Student: How can a binder grip a surface where exposed aromatic rings and leucines lie among charged side chains? The target is a calcium-binding protein from Calothrix, or possibly one domain of it.

Target: MAVFNGSTGSDNLRGTQYADVFNSNGGNDFFYALGGNDNINGSSGKDYLDGGSGRDTINGNGGRDTLLGGSGNDIINGGSGNDLIYGGSGDDLINGNGGNDKIWAGDGNDTINTGSGNDVINSGSGWDIVRLNGGRDVVVLDVGLGYDQIYNYQFGMTKFDVADPSNVRLALGQNQSVLIYDKGTNDLLATVYNPNVDLQKFASSLI

Starting binder, an 81-residue minibinder: DKDEIIKMVKEEIKNKKFSELGIKYLDKFIEVMEKYDEISEELLKEALDIINEDDDEEDPDFEALELLIELMALLVRKFFQ

Predicted complex (target, then binder):
Amino acid sequence: MAVFNGSTGSDNLRGTQYADVFNSNGGNDFFYALGGNDNINGSSGKDYLDGGSGRDTINGNGGRDTLLGGSGNDIINGGSGNDLIYGGSGDDLINGNGGNDKIWAGDGNDTINTGSGNDVINSGSGWDIVRLNGGRDVVVLDVGLGYDQIYNYQFGMTKFDVADPSNVRLALGQNQSVLIYDKGTNDLLATVYNPNVDLQKFASSLI
Amino acid sequence: DKDEIIKMVKEEIKNKKFSELGIKYLDKFIEVMEKYDEISEELLKEALDIINEDDDEEDPDFEALELLIELMALLVRKFFQ
Repeated sequence: MAVFNGSTGSDNLRGTQYADVFNSNGGNDFFYALGGNDNINGSSGKDYLDGGSGRDTINGNGGRDTLLGGSGNDIINGGSGNDLIYGGSGDDLINGNGGNDKIWAGDGNDTINTGSGNDVINSGSGWDIVRLNGGRDVVVLDVGLGYDQIYNYQFGMTKFDVADPSNVRLALGQNQSVLIYDKGTNDLLATVYNPNVDLQKFASSLI
Repeated sequence: DKDEIIKMVKEEIKNKKFSELGIKYLDKFIEVMEKYDEISEELLKEALDIINEDDDEEDPDFEALELLIELMALLVRKFFQ
């Protein structure tokens, strides 16, 4: 295990193939952890933090950060600021937290908590869970393997970005849900729990 | 190698329907890669600034921004080789 402590200025650091701890200590930093199960901590500043392979924990903390999990089952916390989060492959846990975040969860069965702010989420392929927490969030729905489970939809605020809204079919599901289907493939794209509006009103959320 | 990445990005622009804003930032990214002979600390800083400028736009092309992040990952990983 190596411990990398950055300076208050901008640092460029490469980890090892073993479990590493990186502490940015401020500045605009670039860190690539390589392999191993790493613990990567940005602080203030615009950081680029890449976990690489393995089960990584990445904390952007303050500032505008770009956070990449890589391969493996990662935990990514954006922190405050408008963050760019790329989960990669594996079953990732992604927390946007504060700010207006953009999240690409990637492949695998991911869990995304958007946090406050106006977030844009593409959960990617797999059976993903998306928990929306306030703000005007946009969930991008692509045709792919698996479907999304969407929680905390807010009528008038939550939007679903689909390639062609005319190619989407809505249905009522179990447990007070709305099901979003692609008409062409008849694939289930998402289950939206407890939207508390009828299908006609829900349809205005498609953009 | 850097030239091969540039060629790949130009093909993506031709083959995918990015918005004008998306293409603008992809072109800016290519310009930064062409400006420097080597993948350097200065190149990485400028490349990340372009990503952050795109992210600051009111309605960025989400797919193009995703590609920029993937390109950034390639550049960073090559820099540390």

Tutor: It must cover the greasy patches while leaving the charges with partners or water. All structures and binding outcomes here are computed predictions, not measurements.

Student: The first round is Glu66Arg, in binder helix 4. The glutamate rests against target Trp104.

Tutor: Computed binding goes up, making this the working design. Arginine touches target Tyr86 as well as Trp104, and its flat, charged tip may suit those rings.

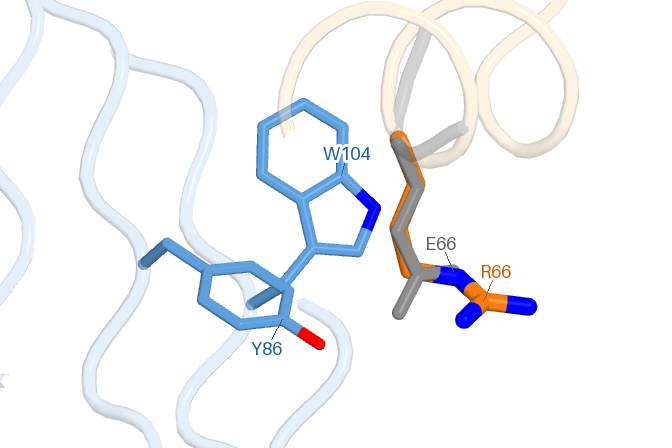
Glu66Arg beside target Tyr86 and Trp104, with the old side chain gray, the new one orange and target residues blue. Only one of the repeated predictions is pictured each time, with dashes for its possible hydrogen bonds; only those that persist from model to model count as bonds in the text.

Student: What about Lys45Arg + Val76Asn? Lys45 grazes target Phe30, and Val76 contacts target Tyr48.

Tutor: The pair comes out behind in the prediction and is dropped. Both contacts persist, but binder Asp59 takes over Asp55's salt bridges to target Arg64 and Lys102. That shift, or a polar amide on an aromatic patch, could be responsible.

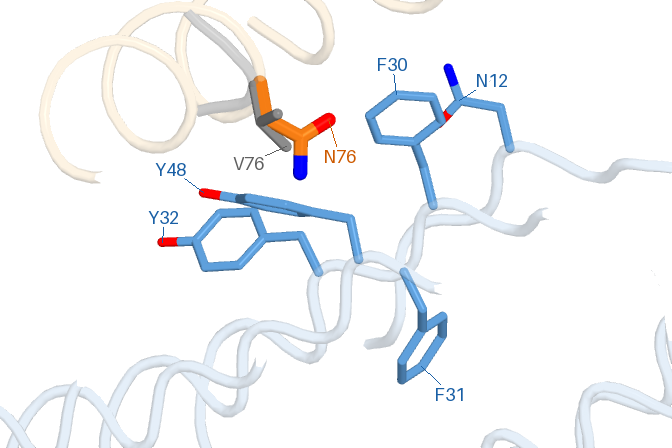
Val76Asn with target Phe30, Tyr32 and Tyr48.

Student: And Asp55Glu + Val76Leu? Asp55, in helix 3, pairs with target Arg64 and Lys102, while Val76 still meets target Tyr48.

Tutor: This is predicted to bind more weakly, so neither stays. Leucine adds target Phe30, but glutamate keeps only the Arg64 bridge. The longer acid may be poorly placed to serve both charges, though the mutations aren't tested separately.

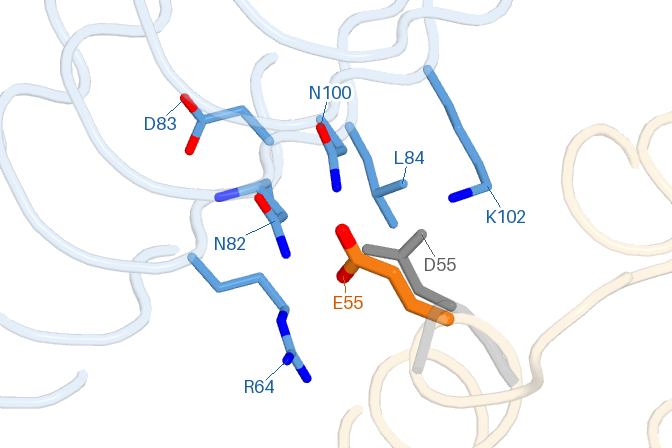
Asp55Glu with target Arg64, Asn82, Leu84 and Lys102.

Student: Arg66Tyr replaces the arginine lying against target Tyr86 and Trp104.

Tutor: Computed binding goes down, and arginine remains. Tyrosine touches both rings, but binder Glu70 loses its hydrogen bond to target Tyr86. Perhaps the rigid ring disturbs its neighbors.

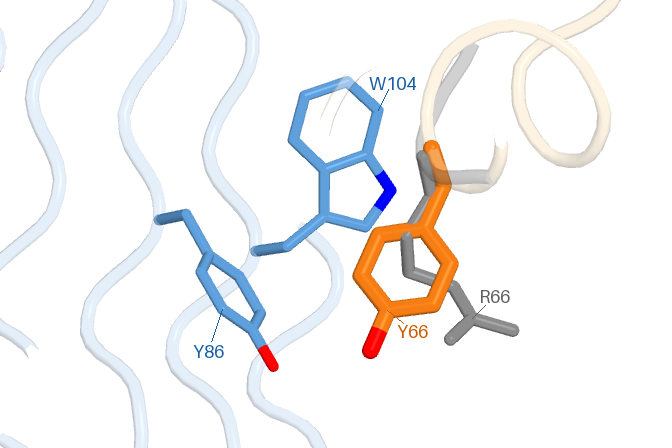
Arg66Tyr beside target Tyr86 and Trp104.

Student: How does Asn52Tyr + Phe62Met + Arg66Glu fare? On the target, Asn52 contacts Arg64, Phe62 covers Lys102, Trp104, Val120, Asn122 and Val140, and Arg66 touches Tyr86 and Trp104.

Tutor: It comes out ahead in the prediction and becomes the working design. Tyr52 reaches target Leu84 and hydrogen-bonds to target Thr66 and the Arg64 backbone. Met62 covers less but gains a backbone hydrogen bond to target Trp104, and Glu66 touches both rings. The new hydrogen bonds may help, but this round cannot divide the credit.

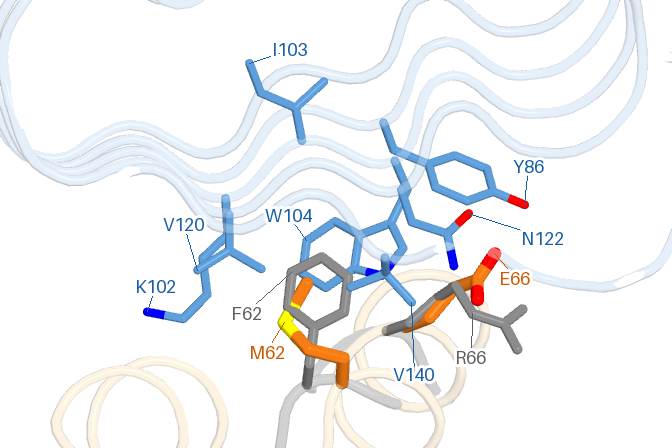
Phe62Met + Arg66Glu with target Tyr86, Lys102, Trp104 and Val120.

Student: In Glu63Ser + Leu71Arg, neither original residue has a lasting contact with the target.

Tutor: The result is expected to be a stronger binder, and both carry forward. The replacements make no lasting contact either, so the interface doesn't explain the gain.

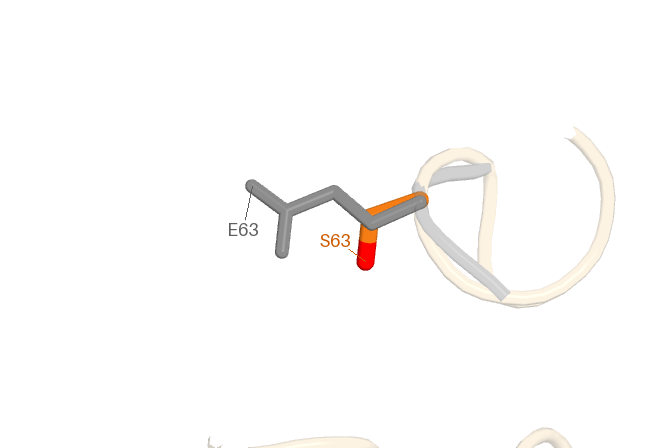
Glu63Ser, with no target residue near enough to draw.

Student: What of Ser40Thr + Glu41Pro? Ser40 sits in a loop off the interface, and Glu41 hydrogen-bonds to target Asn12.

Tutor: Computed binding is essentially unchanged, so the working design stands. Thr40 stays clear of the target, and proline merely brushes Asn12, suggesting that the hydrogen bond contributes little.

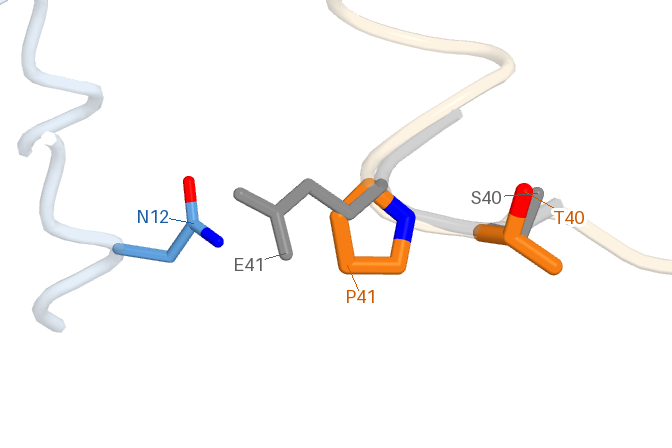
Ser40Thr + Glu41Pro near target Asn12.

Student: Next is Asp49Leu + Arg77Ser. Asp49 has no regular target partner, while Arg77 lies on target Tyr32 and forms a salt bridge with target Asp50.

Tutor: The pair is predicted to diminish binding sharply and is discarded. Serine still touches Tyr32, but the salt bridge disappears. That is the likeliest cause, although Leu49, which stays off the target, could contribute.

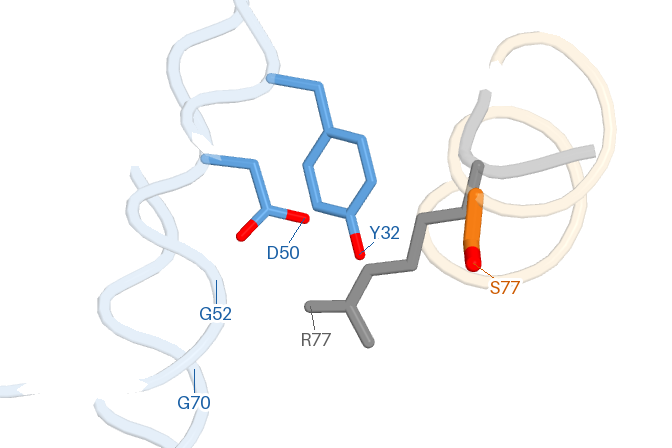
Arg77Ser with target Tyr32 and Asp50.

Student: Leu44Arg changes a leucine that sits against target Phe30.

Tutor: It falls far behind in the prediction, so leucine stays. The model finds no reliable binding arrangement, leaving no new contacts to read. Burying a charge in this greasy spot is plausibly costly.

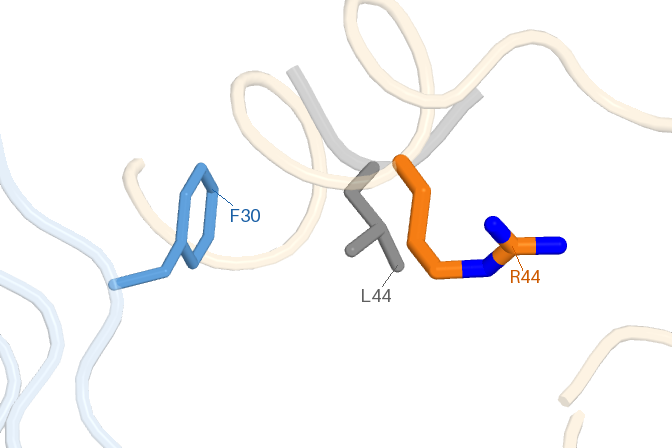
Leu44Arg, overlaid on the earlier design's pose, beside target Phe30.

Student: And Met62Gln? Methionine touches target Lys102, Trp104 and Val120.

Tutor: Computed binding drops steeply, and methionine is retained. Glutamine keeps only Lys102 and loses the backbone hydrogen bond to Trp104. Its size is similar, so polarity is the likely problem on a patch that accommodates phenylalanine and methionine.

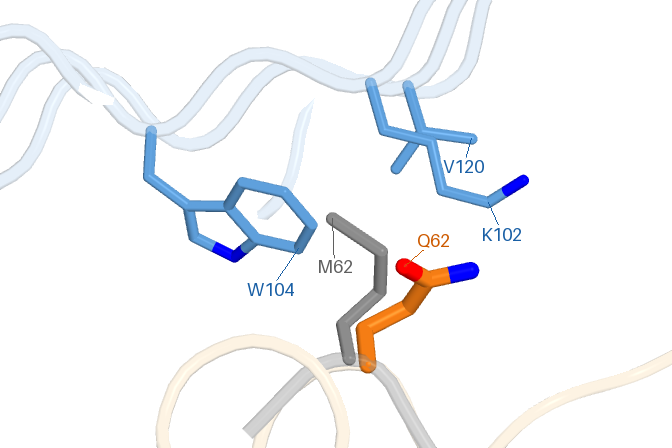
Met62Gln with target Lys102, Trp104 and Val120.

Student: Consider Leu65Met + Glu70Lys. Leu65 contacts target Lys102 and Trp104, and Glu70 hydrogen-bonds to target Tyr86.

Tutor: Together they are predicted to boost binding, and they join the working design. Methionine adds target Leu84, while lysine lies against Tyr86 without the hydrogen bond. The flexible methionine may fit better, but either mutation could drive the gain.

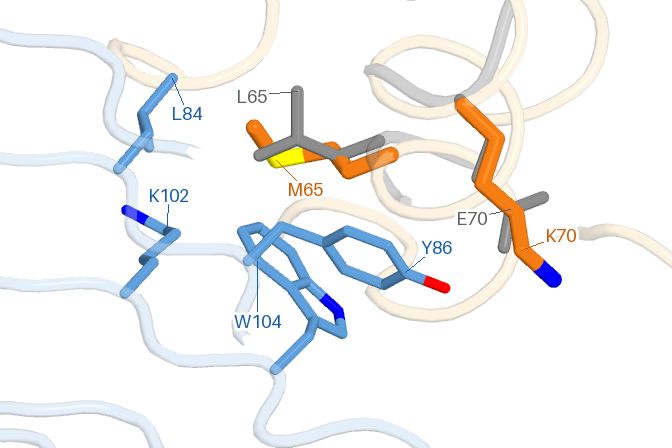
Leu65Met + Glu70Lys with target Leu84, Tyr86, Lys102 and Trp104.

Student: Asp55Tyr alters the aspartate that bridges target Arg64 and Lys102.

Tutor: That is expected to be a weaker binder, so aspartate stays. Tyrosine touches both residues and hydrogen-bonds to the backbone of target Asn100, but forms no salt bridges. As with glutamate, losing the double charge pairing probably matters.

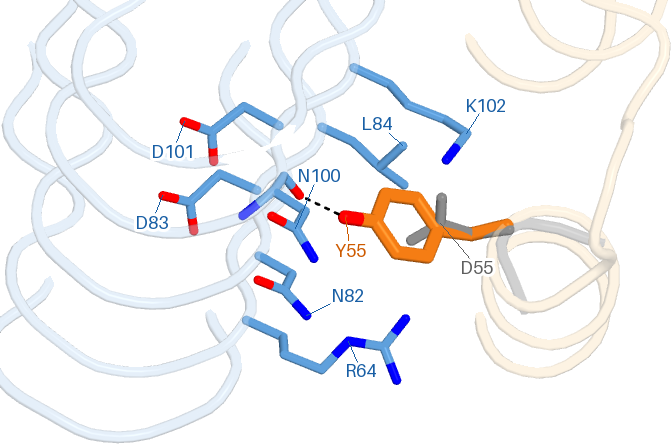
Asp55Tyr with target Arg64, Leu84, Asn100 and Lys102.

Student: What happens with Glu66Tyr + Ala73His? Glu66 touches target Tyr86 and Trp104, and Ala73's backbone hydrogen-bonds to target Tyr48.

Tutor: The variant is predicted to bind much more weakly and is set aside. Tyr66 keeps both rings, and histidine adds target Asp50 and Leu68. However, binder Ile69 loses that leucine, and binder Met62 its hydrogen bond to target Trp104. The added bulk may unsettle the helix.

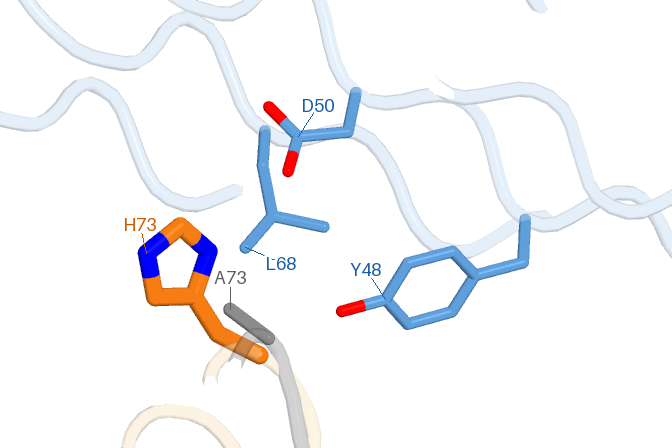
Ala73His with target Tyr48, Asp50 and Leu68.

Student: And Glu66Lys, at that same spot against target Tyr86 and Trp104?

Tutor: Computed binding goes down sharply, with no dependable model of the complex, so glutamate stays. Positive charge alone is a poor explanation, since arginine was favored earlier. The binder now has Lys70 one helical turn away, which might repel another lysine, but that is conjecture.

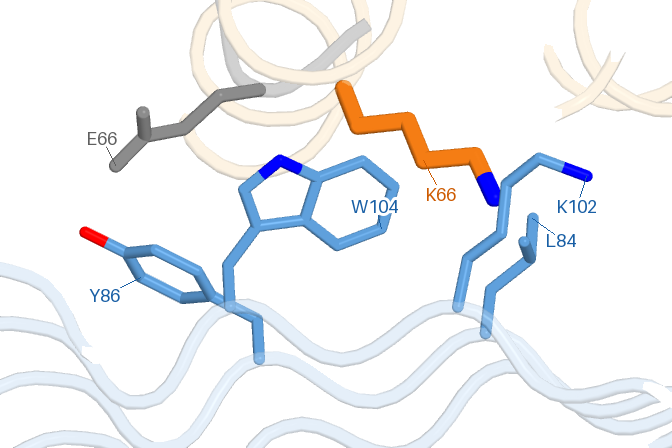
Glu66Lys, overlaid on the earlier design's pose, near target Tyr86 and Trp104.

Student: Tyr52Asn restores the starting residue. The tyrosine contacts target Lys46, Arg64, Thr66 and Leu84.

Tutor: It comes out behind in the prediction, and tyrosine is kept. Asparagine reaches only Arg64. This isolates a benefit of Tyr52, probably from combining ring packing with hydrogen bonding.

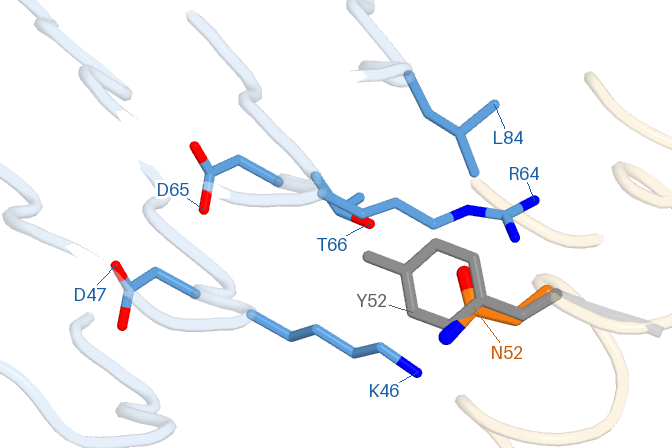
Tyr52Asn with target Lys46, Arg64, Thr66 and Leu84.

Student: What about Glu66Tyr alone, replacing the glutamate beside target Tyr86 and Trp104?

Tutor: It is predicted to bind more weakly and isn't adopted. Tyrosine meets both rings, but binder Lys70 loses target Tyr86, and binder Ile69 trades target Leu68 for Leu84, again suggesting disturbed neighbors. The drop is smaller than with Ala73His included, so histidine appears to add its own penalty.

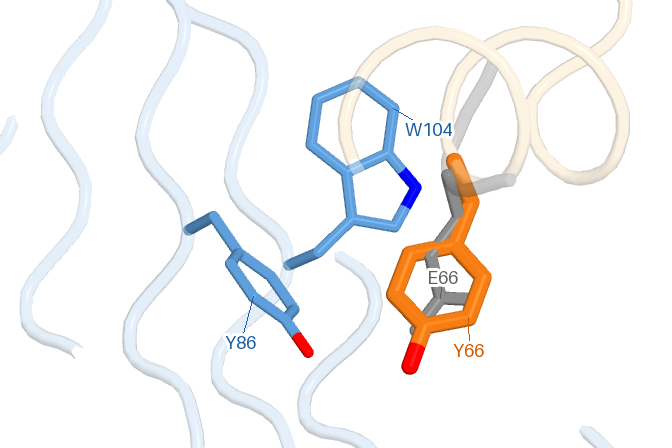
Glu66Tyr beside target Tyr86 and Trp104.

Student: Which design is best overall?

Tutor: The one carrying Asn52Tyr + Phe62Met + Glu63Ser + Leu65Met + Glu70Lys + Leu71Arg, with position 66 back at glutamate. It is predicted to bind far more tightly than the start, with a confidently modeled interface.

Final binder: DKDEIIKMVKEEIKNKKFSELGIKYLDKFIEVMEKYDEISEELLKEALDIIYEDDDEEDPDMSAMELLIKRMALLVRKFFQ

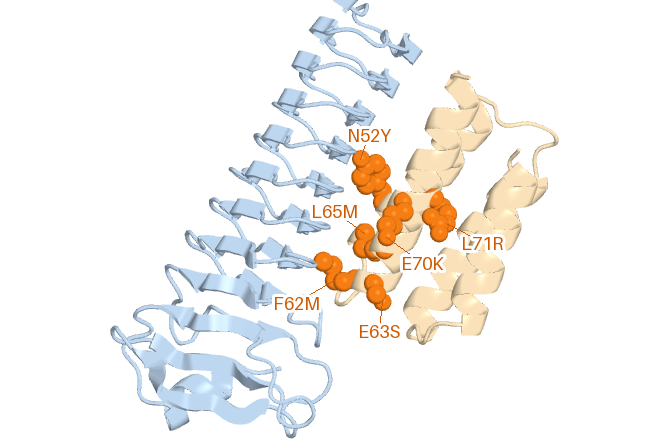
The final complex, with the target pale blue, the binder pale orange and side chains that differ from the start as orange spheres.

Student: So what does this target want from a binder?

Tutor: The predictions favor nonpolar cover on two patches. Binder Leu44, Leu48, Met72, Val76 and Phe80 gather around target Phe30 and Tyr48, while binder Met62, Met65 and Ile69 surround target Trp104. Of these, positions 44 and 62 have the most direct evidence.

They also favor well-placed polar partners: binder Tyr52 reaching target Arg64 and Thr66, binder Asp55 between target Arg64 and Lys102, and probably binder Arg77 at target Asp50.

They argue against a charge at binder position 44, a polar amide at 62, losing either salt bridge at 55, and a bulky residue such as histidine at 73. At 66, they favor glutamate over tyrosine or lysine in the final setting, even though tyrosine touches the same target rings.